# Side-chain swaps in a minibinder for ribosomal protein uS8c

The target was small ribosomal subunit protein uS8c: MGKDTIADIITCIRNADMNRKGTVRIVSTNITENIVKILLREGFIENARKHQERNKYFLVLTLRHRRNKKGPYLNTFHLKRVSRPGLRIYSNYQRIPRILGGMGIAILSTSRGIMTDREARLEGIGGEILCYIW

The starting binder was: DKRKEIKRMIRFLERLMKRLEKELRRLKRMLKENEDDYDEYKRIDKEDTRVATEWIRALQEYMIALEELEKQ

Predicted structure:
Amino acid sequence: MGKDTIADIITCIRNADMNRKGTVRIVSTNITENIVKILLREGFIENARKHQERNKYFLVLTLRHRRNKKGPYLNTFHLKRVSRPGLRIYSNYQRIPRILGGMGIAILSTSRGIMTDREARLEGIGGEILCYIW
Amino acid sequence: DKRKEIKRMIRFLERLMKRLEKELRRLKRMLKENEDDYDEYKRIDKEDTRVATEWIRALQEYMIALEELEKQ
Repeated sequence: MGKDTIADIITCIRNADMNRKGTVRIVSTNITENIVKILLREGFIENARKHQERNKYFLVLTLRHRRNKKGPYLNTFHLKRVSRPGLRIYSNYQRIPRILGGMGIAILSTSRGIMTDREARLEGIGGEILCYIW
Repeated sequence: DKRKEIKRMIRFLERLMKRLEKELRRLKRMLKENEDDYDEYKRIDKEDTRVATEWIRALQEYMIALEELEKQ
């Protein structure tokens, strides 16, 4: 019923990997659009475009091909929730953790929108830590 | 007192998170080294996910402890 953004994206990426598909299709919401923009900007996916089916919008992501050496290729990045309905995690900008020496990215929901941990520090604002990409 | 205990918890979690970060870096190297071995790659990827999940739990506890320290 109310699929959350992170679970939907994770499931769709896993299914595309298992079926050796280069594209992923997810329902467009404010959250999914902004997460996908970050994925594209940070280089985790090759391309993304939005299309409309009657009364719904969908996002079609083009996954980056990786080292395909005769077998199925697993996705080389992962996405995991940090905040969830039973446990919301907030941070002010001074305490936003630096993750994996810059190899991973936290995505935050702030008063100025959804952004990365680096962007939130530069803006001097805090927010809810939604998920982590590594 | 409570403040000291919370500070000890925070230091413990910081050390734990740093240790888990080192392990994650090691696992990422192993993934690169084994990209041509599908079965080994899957095995390493599963461990990478387990360690990252543990790191996220530690992060959650760390942020809660920081918030509790501000209340004291």

All structures and outcomes here were computed rather than measured, so read every effect on binding as a prediction.

## 1. Tyr41Phe and Ala52Tyr

Tyr41Phe and Ala52Tyr, both in the binder's second helix, were predicted to make it bind far worse. Tyr41 had rested against the target's Leu74, and Ala52 against its Trp134. The new design could not be placed reliably on the target. A bulky ring at 52 may have crowded Trp134, though the hydroxyl lost at 41 could also have mattered.

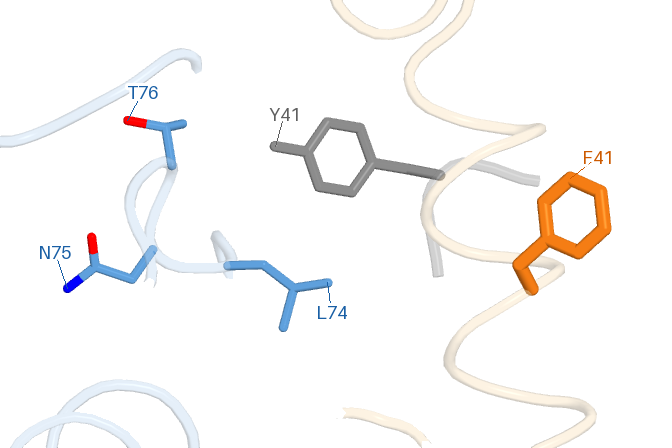
Tyr41Phe overlaid on the parent's pose, with the old side chain in gray, the new one in orange, and target Leu74, Asn75 and Thr76 in blue. These views use one predicted model apiece and draw its polar contacts as dashes; the description keeps to bonds found in a majority of the models.

## 2. Glu35Asp and Glu70Val

In this binder, Glu35Asp and Glu70Val sharply reduced predicted binding. Glu35, in the loop between the helices, had no lasting partner, whereas Glu70, near the end of helix 2, had formed a salt bridge with target Arg95. No dependable complex emerged, but losing that charge pair seemed the likelier cause.

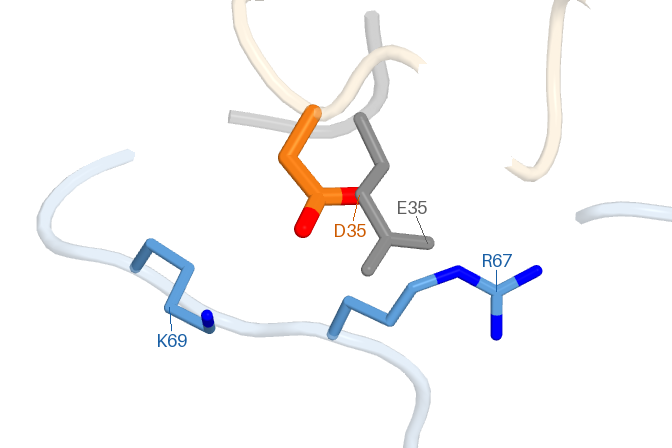
Glu35Asp overlaid on the parent's pose, with target Arg67 and Lys69.

## 3. Glu21Tyr and Glu70Ala

The computed binding outlook for Glu21Tyr with Glu70Ala was negative. In helix 1, Glu21 had leaned on target Leu100; the tyrosine instead met Gly101 and Met103 and hydrogen-bonded to the Gly101 backbone. Ala70 gave up the salt bridge to target Arg95, and binder Gln60 left target Ile89. Those losses may have outweighed anything the tyrosine added.

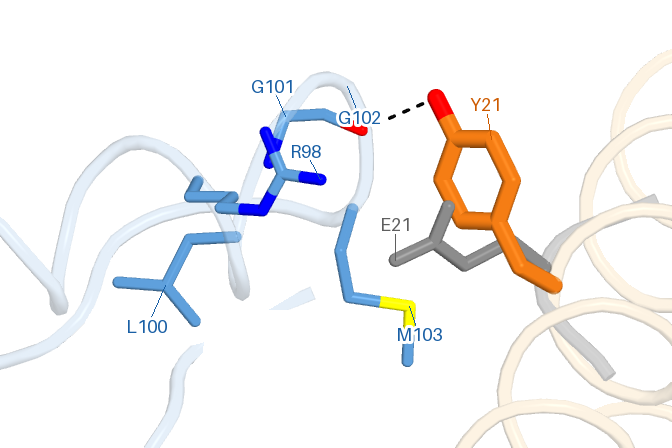
Glu21Tyr beside target Leu100, Gly101 and Met103.

## 4. Leu24Val and Glu35Lys

With Leu24Val and Glu35Lys, predicted affinity fell steeply, and the binder's position became uncertain. Leu24, in helix 1, had made a hydrophobic contact with target Leu100, which the shorter valine might not reach. Lys35 also put a positive charge near the target's basic loop around Arg67. Either swap could have been responsible.

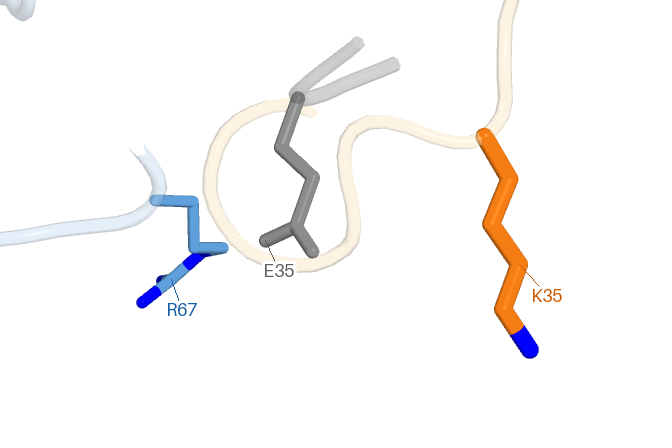
Glu35Lys overlaid on the parent's pose, with target Arg67.

## 5. Ala52Tyr and Leu59Ile

Given Ala52Tyr and Leu59Ile, the binder was expected to bind much less strongly. The original helix 2 residues had touched target Trp134 and Pro97, respectively, and their replacements yielded no trustworthy arrangement. A second poor result with Tyr52 strengthened the suspicion of crowding, although neither design tested it alone.

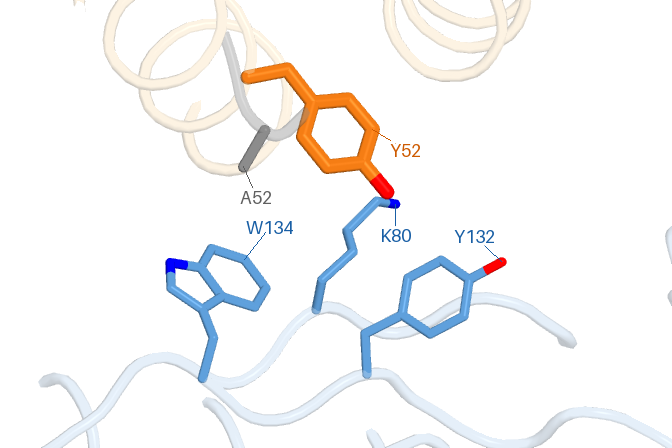
Ala52Tyr with target Lys80, Tyr132 and Trp134.

## 6. Tyr38Glu and Leu66Phe

Carrying Tyr38Glu and Leu66Phe, at opposite ends of helix 2, the modelled complex appeared less stable than that of the parent sequence. Glu38 kept tyrosine's contact with target Pro72 and added a salt bridge to target Arg20. Phe66 lay against target Arg95, as leucine had. These contacts did not explain the decline.

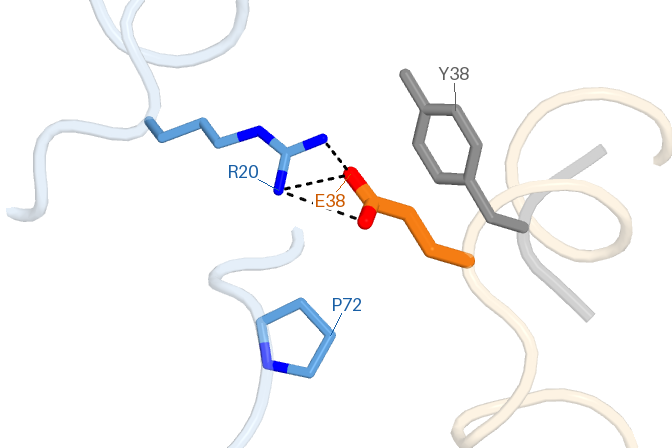
Tyr38Glu with target Arg20 and Pro72.

## 7. Ala52Asp and Ile64Leu

Ala52Asp and Ile64Leu made for a worse binder in the prediction. Where alanine had simply nestled against target Trp134, Asp52 hydrogen-bonded to it and to Tyr132, and touched Lys80. Farther along helix 2, Ile64 had sat against target Leu87, but leucine only grazed Leu87 and Ile89.

Binder Lys28 gained contacts with target Leu100 and Trp134, while binder Asp48 lost its hydrogen bond to Trp134 and Thr53 parted from target Lys80. Burying a charge at 52 may have cost more than the new bonds repaid.

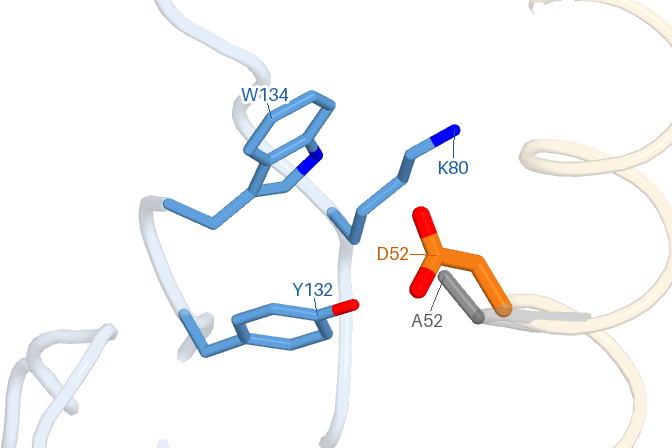
Ala52Asp with target Lys80, Tyr132 and Trp134.

## 8. Glu35Gln and Leu59Pro

Glu35Gln and Leu59Pro greatly reduced this binder's predicted binding, leaving no convincing bound structure. The loop swap removed no steady contact, whereas Leu59 had touched target Pro97. Proline lacks the backbone amide hydrogen that a helix relies on, so it plausibly disrupted helix 2.

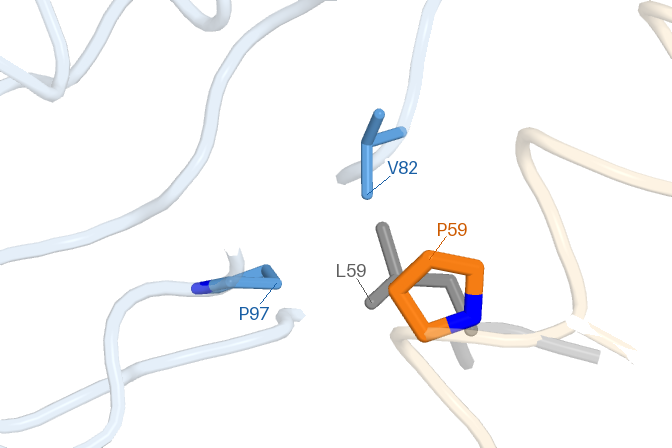
Leu59Pro overlaid on the parent's pose, with target Val82 and Pro97.

## 9. Tyr38Phe and Tyr41His

For Tyr38Phe with Tyr41His, the predicted outlook was strongly negative. These tyrosines, early in helix 2, had covered Pro72 and Leu74 in a target loop. The smaller, more polar histidine may have suited Leu74 poorly, but without a reliable placement the cause remained open.

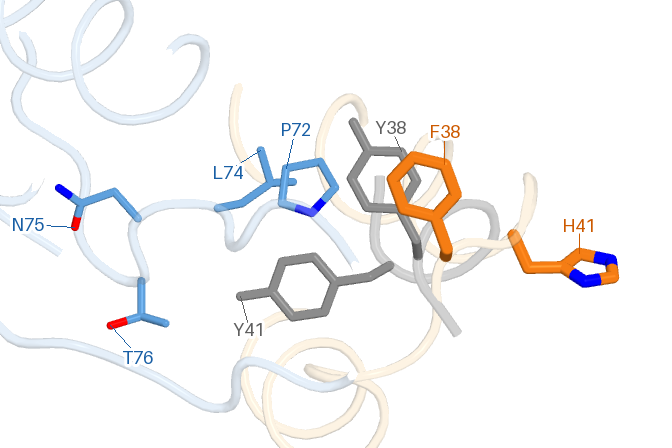
Tyr38Phe and Tyr41His overlaid on the parent's pose, with target Pro72, Leu74, Asn75 and Thr76.

## 10. Leu24Met and Ile56Arg

With Leu24Met and Ile56Arg, computed affinity dropped sharply, and no clear binding mode remained. Leu24 had met target Leu100, while Ile56, midway along helix 2, had lain against target Lys80 and Val82. Arginine probably brought unwelcome bulk and positive charge beside that lysine, though the flexible methionine could have shared the blame.

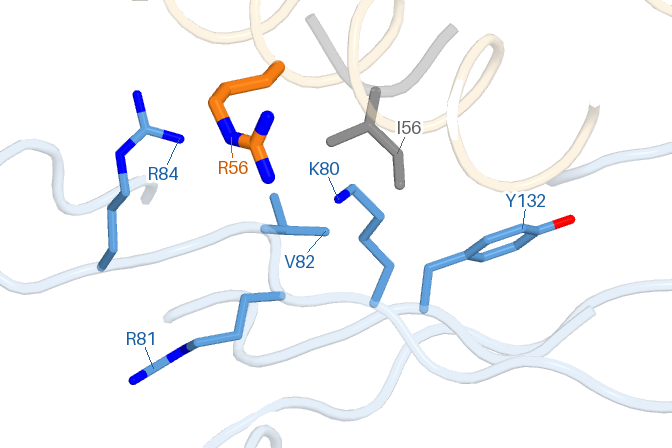
Ile56Arg overlaid on the parent's pose, with target Lys80, Val82, Arg84 and Tyr132.

## 11. Asp36Glu and Trp55Ile

Once edited by Asp36Glu and Trp55Ile, the binder was predicted to hold the target far less tightly. Asp36, in the loop, had paired with target Lys69, and Trp55, in helix 2, had pressed against target Ile99. The new geometry was too uncertain to read. Since glutamate preserved the charge, losing tryptophan's broad ring was the stronger suspect.

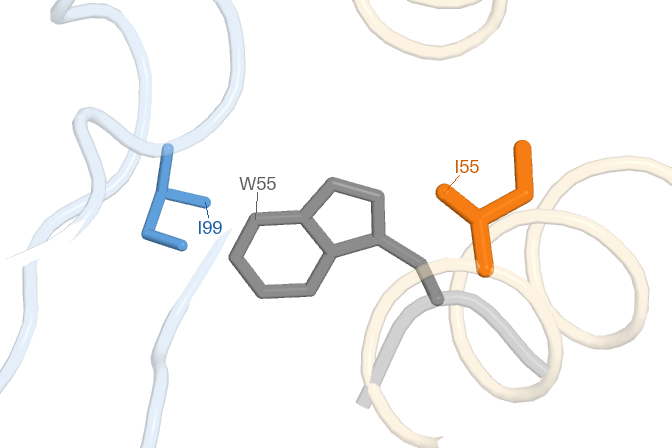
Trp55Ile beside target Ile99.

## 12. Lys2Arg and Met63Leu

Carrying Lys2Arg and Met63Leu, the modelled complex looked about as stable as the parent's. Neither residue at position 2 engaged the target. In helix 2, Leu63 kept methionine's hydrophobic contact with target Ile89 but not its contact with Ser91.

Binder Glu21 reached target Gly101, and binder Thr49 and Ile56 reached target Trp134, while Gln60 lost its hydrogen bond to the target's Val82 backbone. Gains and losses seemed to cancel, and the starting binder remained the parent sequence.

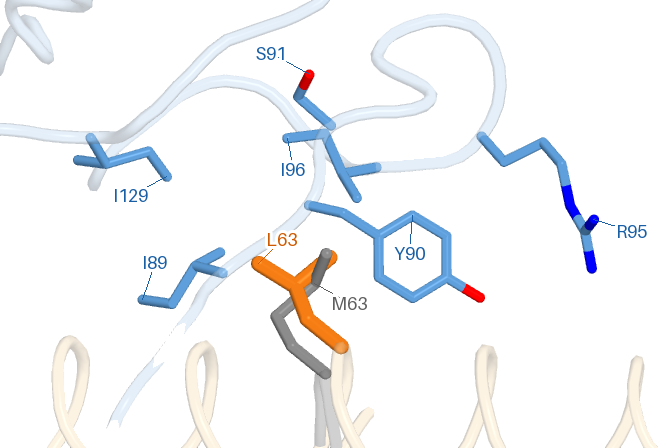
Met63Leu with target Ile89, Ser91, Arg95 and Ile129.

## 13. Leu24Ile and Asp45Tyr

Leu24Ile and Asp45Tyr were predicted to make binding much worse. Leu24 had adjoined target Leu100, and Asp45, in helix 2, had hydrogen-bonded to target His78. The design found no well-defined position. Tyrosine may have been too large for that polar contact, and isoleucine's branching may have fitted Leu100 less well.

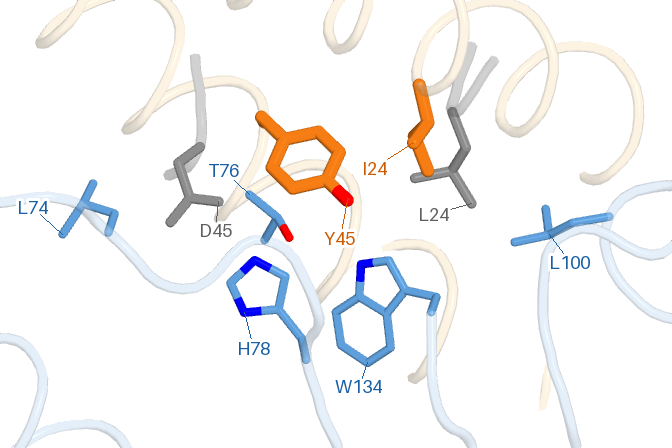
Leu24Ile and Asp45Tyr overlaid on the parent's pose, with target Leu74, His78, Leu100 and Trp134.

## 14. Leu59Asn and Leu66Phe

In this binder, Leu59Asn and Leu66Phe boosted predicted binding, and both entered the parent sequence. Asn59 traded leucine's contact with target Pro97 for a hydrogen bond to target Tyr132, something neither the isoleucine nor the proline side chain could offer. Phe66 did not hold leucine's contact with target Arg95.

Binder Glu21 settled against target Gly101 and bonded to its backbone, and Ile56 reached target Trp134. Binder Gln60 lost its bond to the target's Val82 backbone, and Met63 left target Ser91. Because Phe66 had also appeared in the poorer design 6, Asn59 looked the likelier contributor, but it was not tested alone.

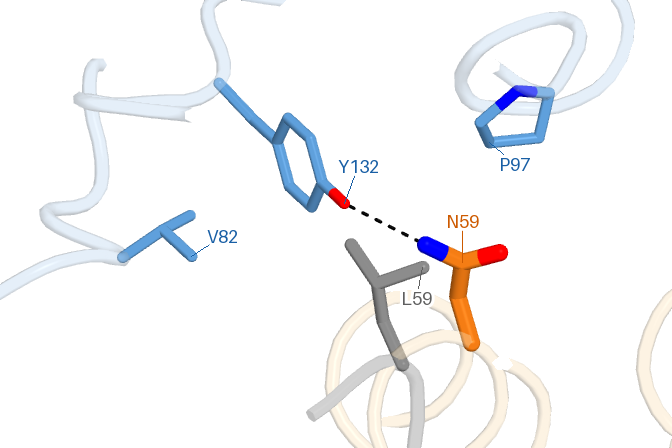
Leu59Asn with target Val82, Pro97 and Tyr132.

## 15. Asp48Phe and Gln60His

The computed outlook for Asp48Phe with Gln60His was positive, and both helix 2 swaps were carried forward. Phe48 replaced a hydrogen bond to target Trp134 with packing against Trp134 and Met103, natural partners for an aromatic ring. Gln60 had by now only brushed target Val82, whereas His60 lay against target Leu87 and hydrogen-bonded to Tyr132.

Binder Lys42, Asp45 and Ala52 gained packing against target Leu74, His78 and Leu100, respectively. The binder's Glu21 and Asn59 lost their new hydrogen bonds, and Met63 slipped off target Ile129. Better packing plausibly outweighed those losses.

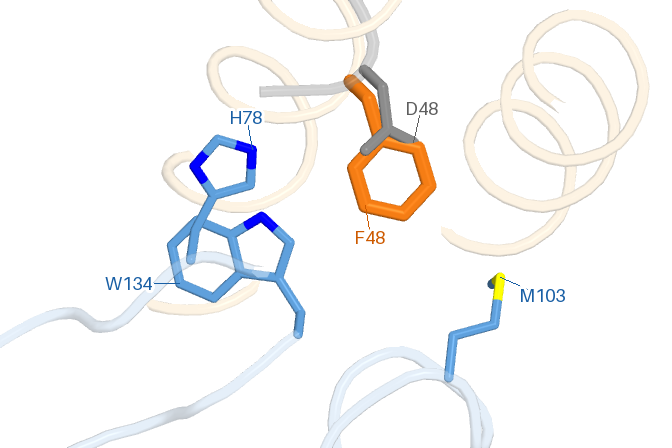
Asp48Phe with target His78, Met103 and Trp134.

## 16. Met63Leu and Ile64Arg

With Met63Leu and Ile64Arg, predicted affinity rose, and both joined the parent sequence. Met63 had rested on target Leu87, while Leu63 only skimmed target Ile89, Arg95 and Ile129. Ile64 no longer had a steady partner, and Arg64 scarcely reached target Leu87.

Binder Asn59 regained its bond to target Tyr132, and Tyr41 met target Arg66. Meanwhile, binder Tyr38 lost its packing and hydrogen bond with target Arg20, and Lys42 left target Leu74. The contacts gave no clear explanation for the gain.

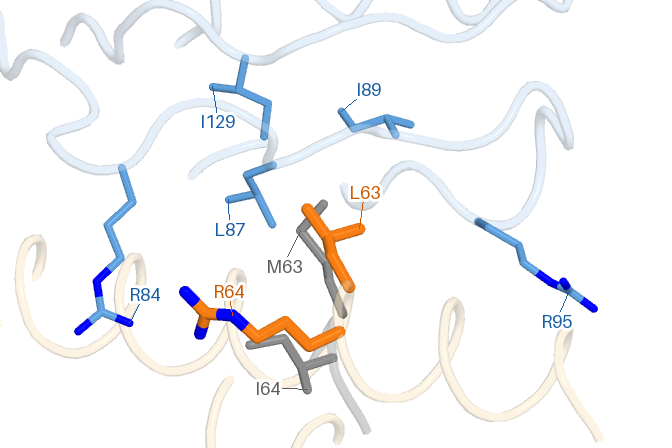
Met63Leu and Ile64Arg with target Leu87, Ile89, Arg95 and Ile129.

## What this target wants from a binder

The best design overall was design 16: DKRKEIKRMIRFLERLMKRLEKELRRLKRMLKENEDDYDEYKRIDKEFTRVATEWIRANHEYLRAFEELEKQ

It carried Asp48Phe, Leu59Asn, Gln60His, Met63Leu, Ile64Arg and Leu66Phe. Its predicted binding was far better than that of the starting binder, and its interface was modelled with confidence.

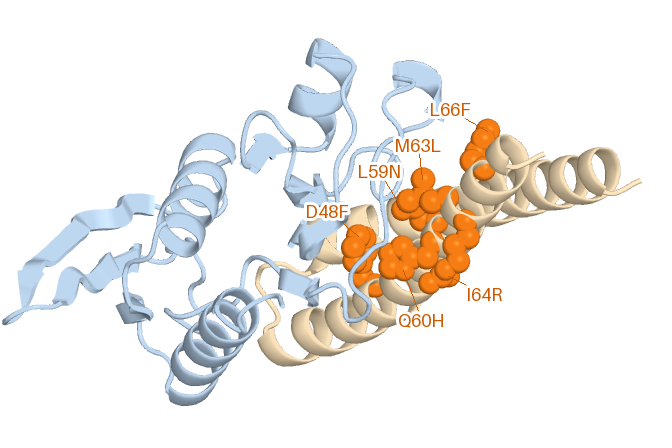
The whole final complex, with the target in pale blue, the binder in pale orange and the swapped side chains as orange spheres.

The predictions favored a hydrophobic center on helix 2: an aromatic ring at 48 against target Met103 and Trp134, a small alanine at 52 against Leu100 and Trp134, tryptophan at 55 across the target loop from Pro97 to Leu100, and isoleucine at 56 against Tyr132 and Trp134. From helix 1, Leu24 and the long side chains at 21, 25 and 28 covered the target's Leu100 to Met103 stretch.

Around that center, they favored matched polar groups: binder Asn59 and His60 bonding to target Tyr132, Asp45 to target His78, and Glu70 pairing with target Arg95. Binder positions 63, 64 and 66 seemed more adaptable.

The predictions argued against bulk or negative charge at 52, arginine at 56, proline within helix 2, and replacing the binder's Leu24, Tyr38, Tyr41, Asp45, Trp55 or Glu70. Because every design changed two residues at once, each of these preferences remained an inference.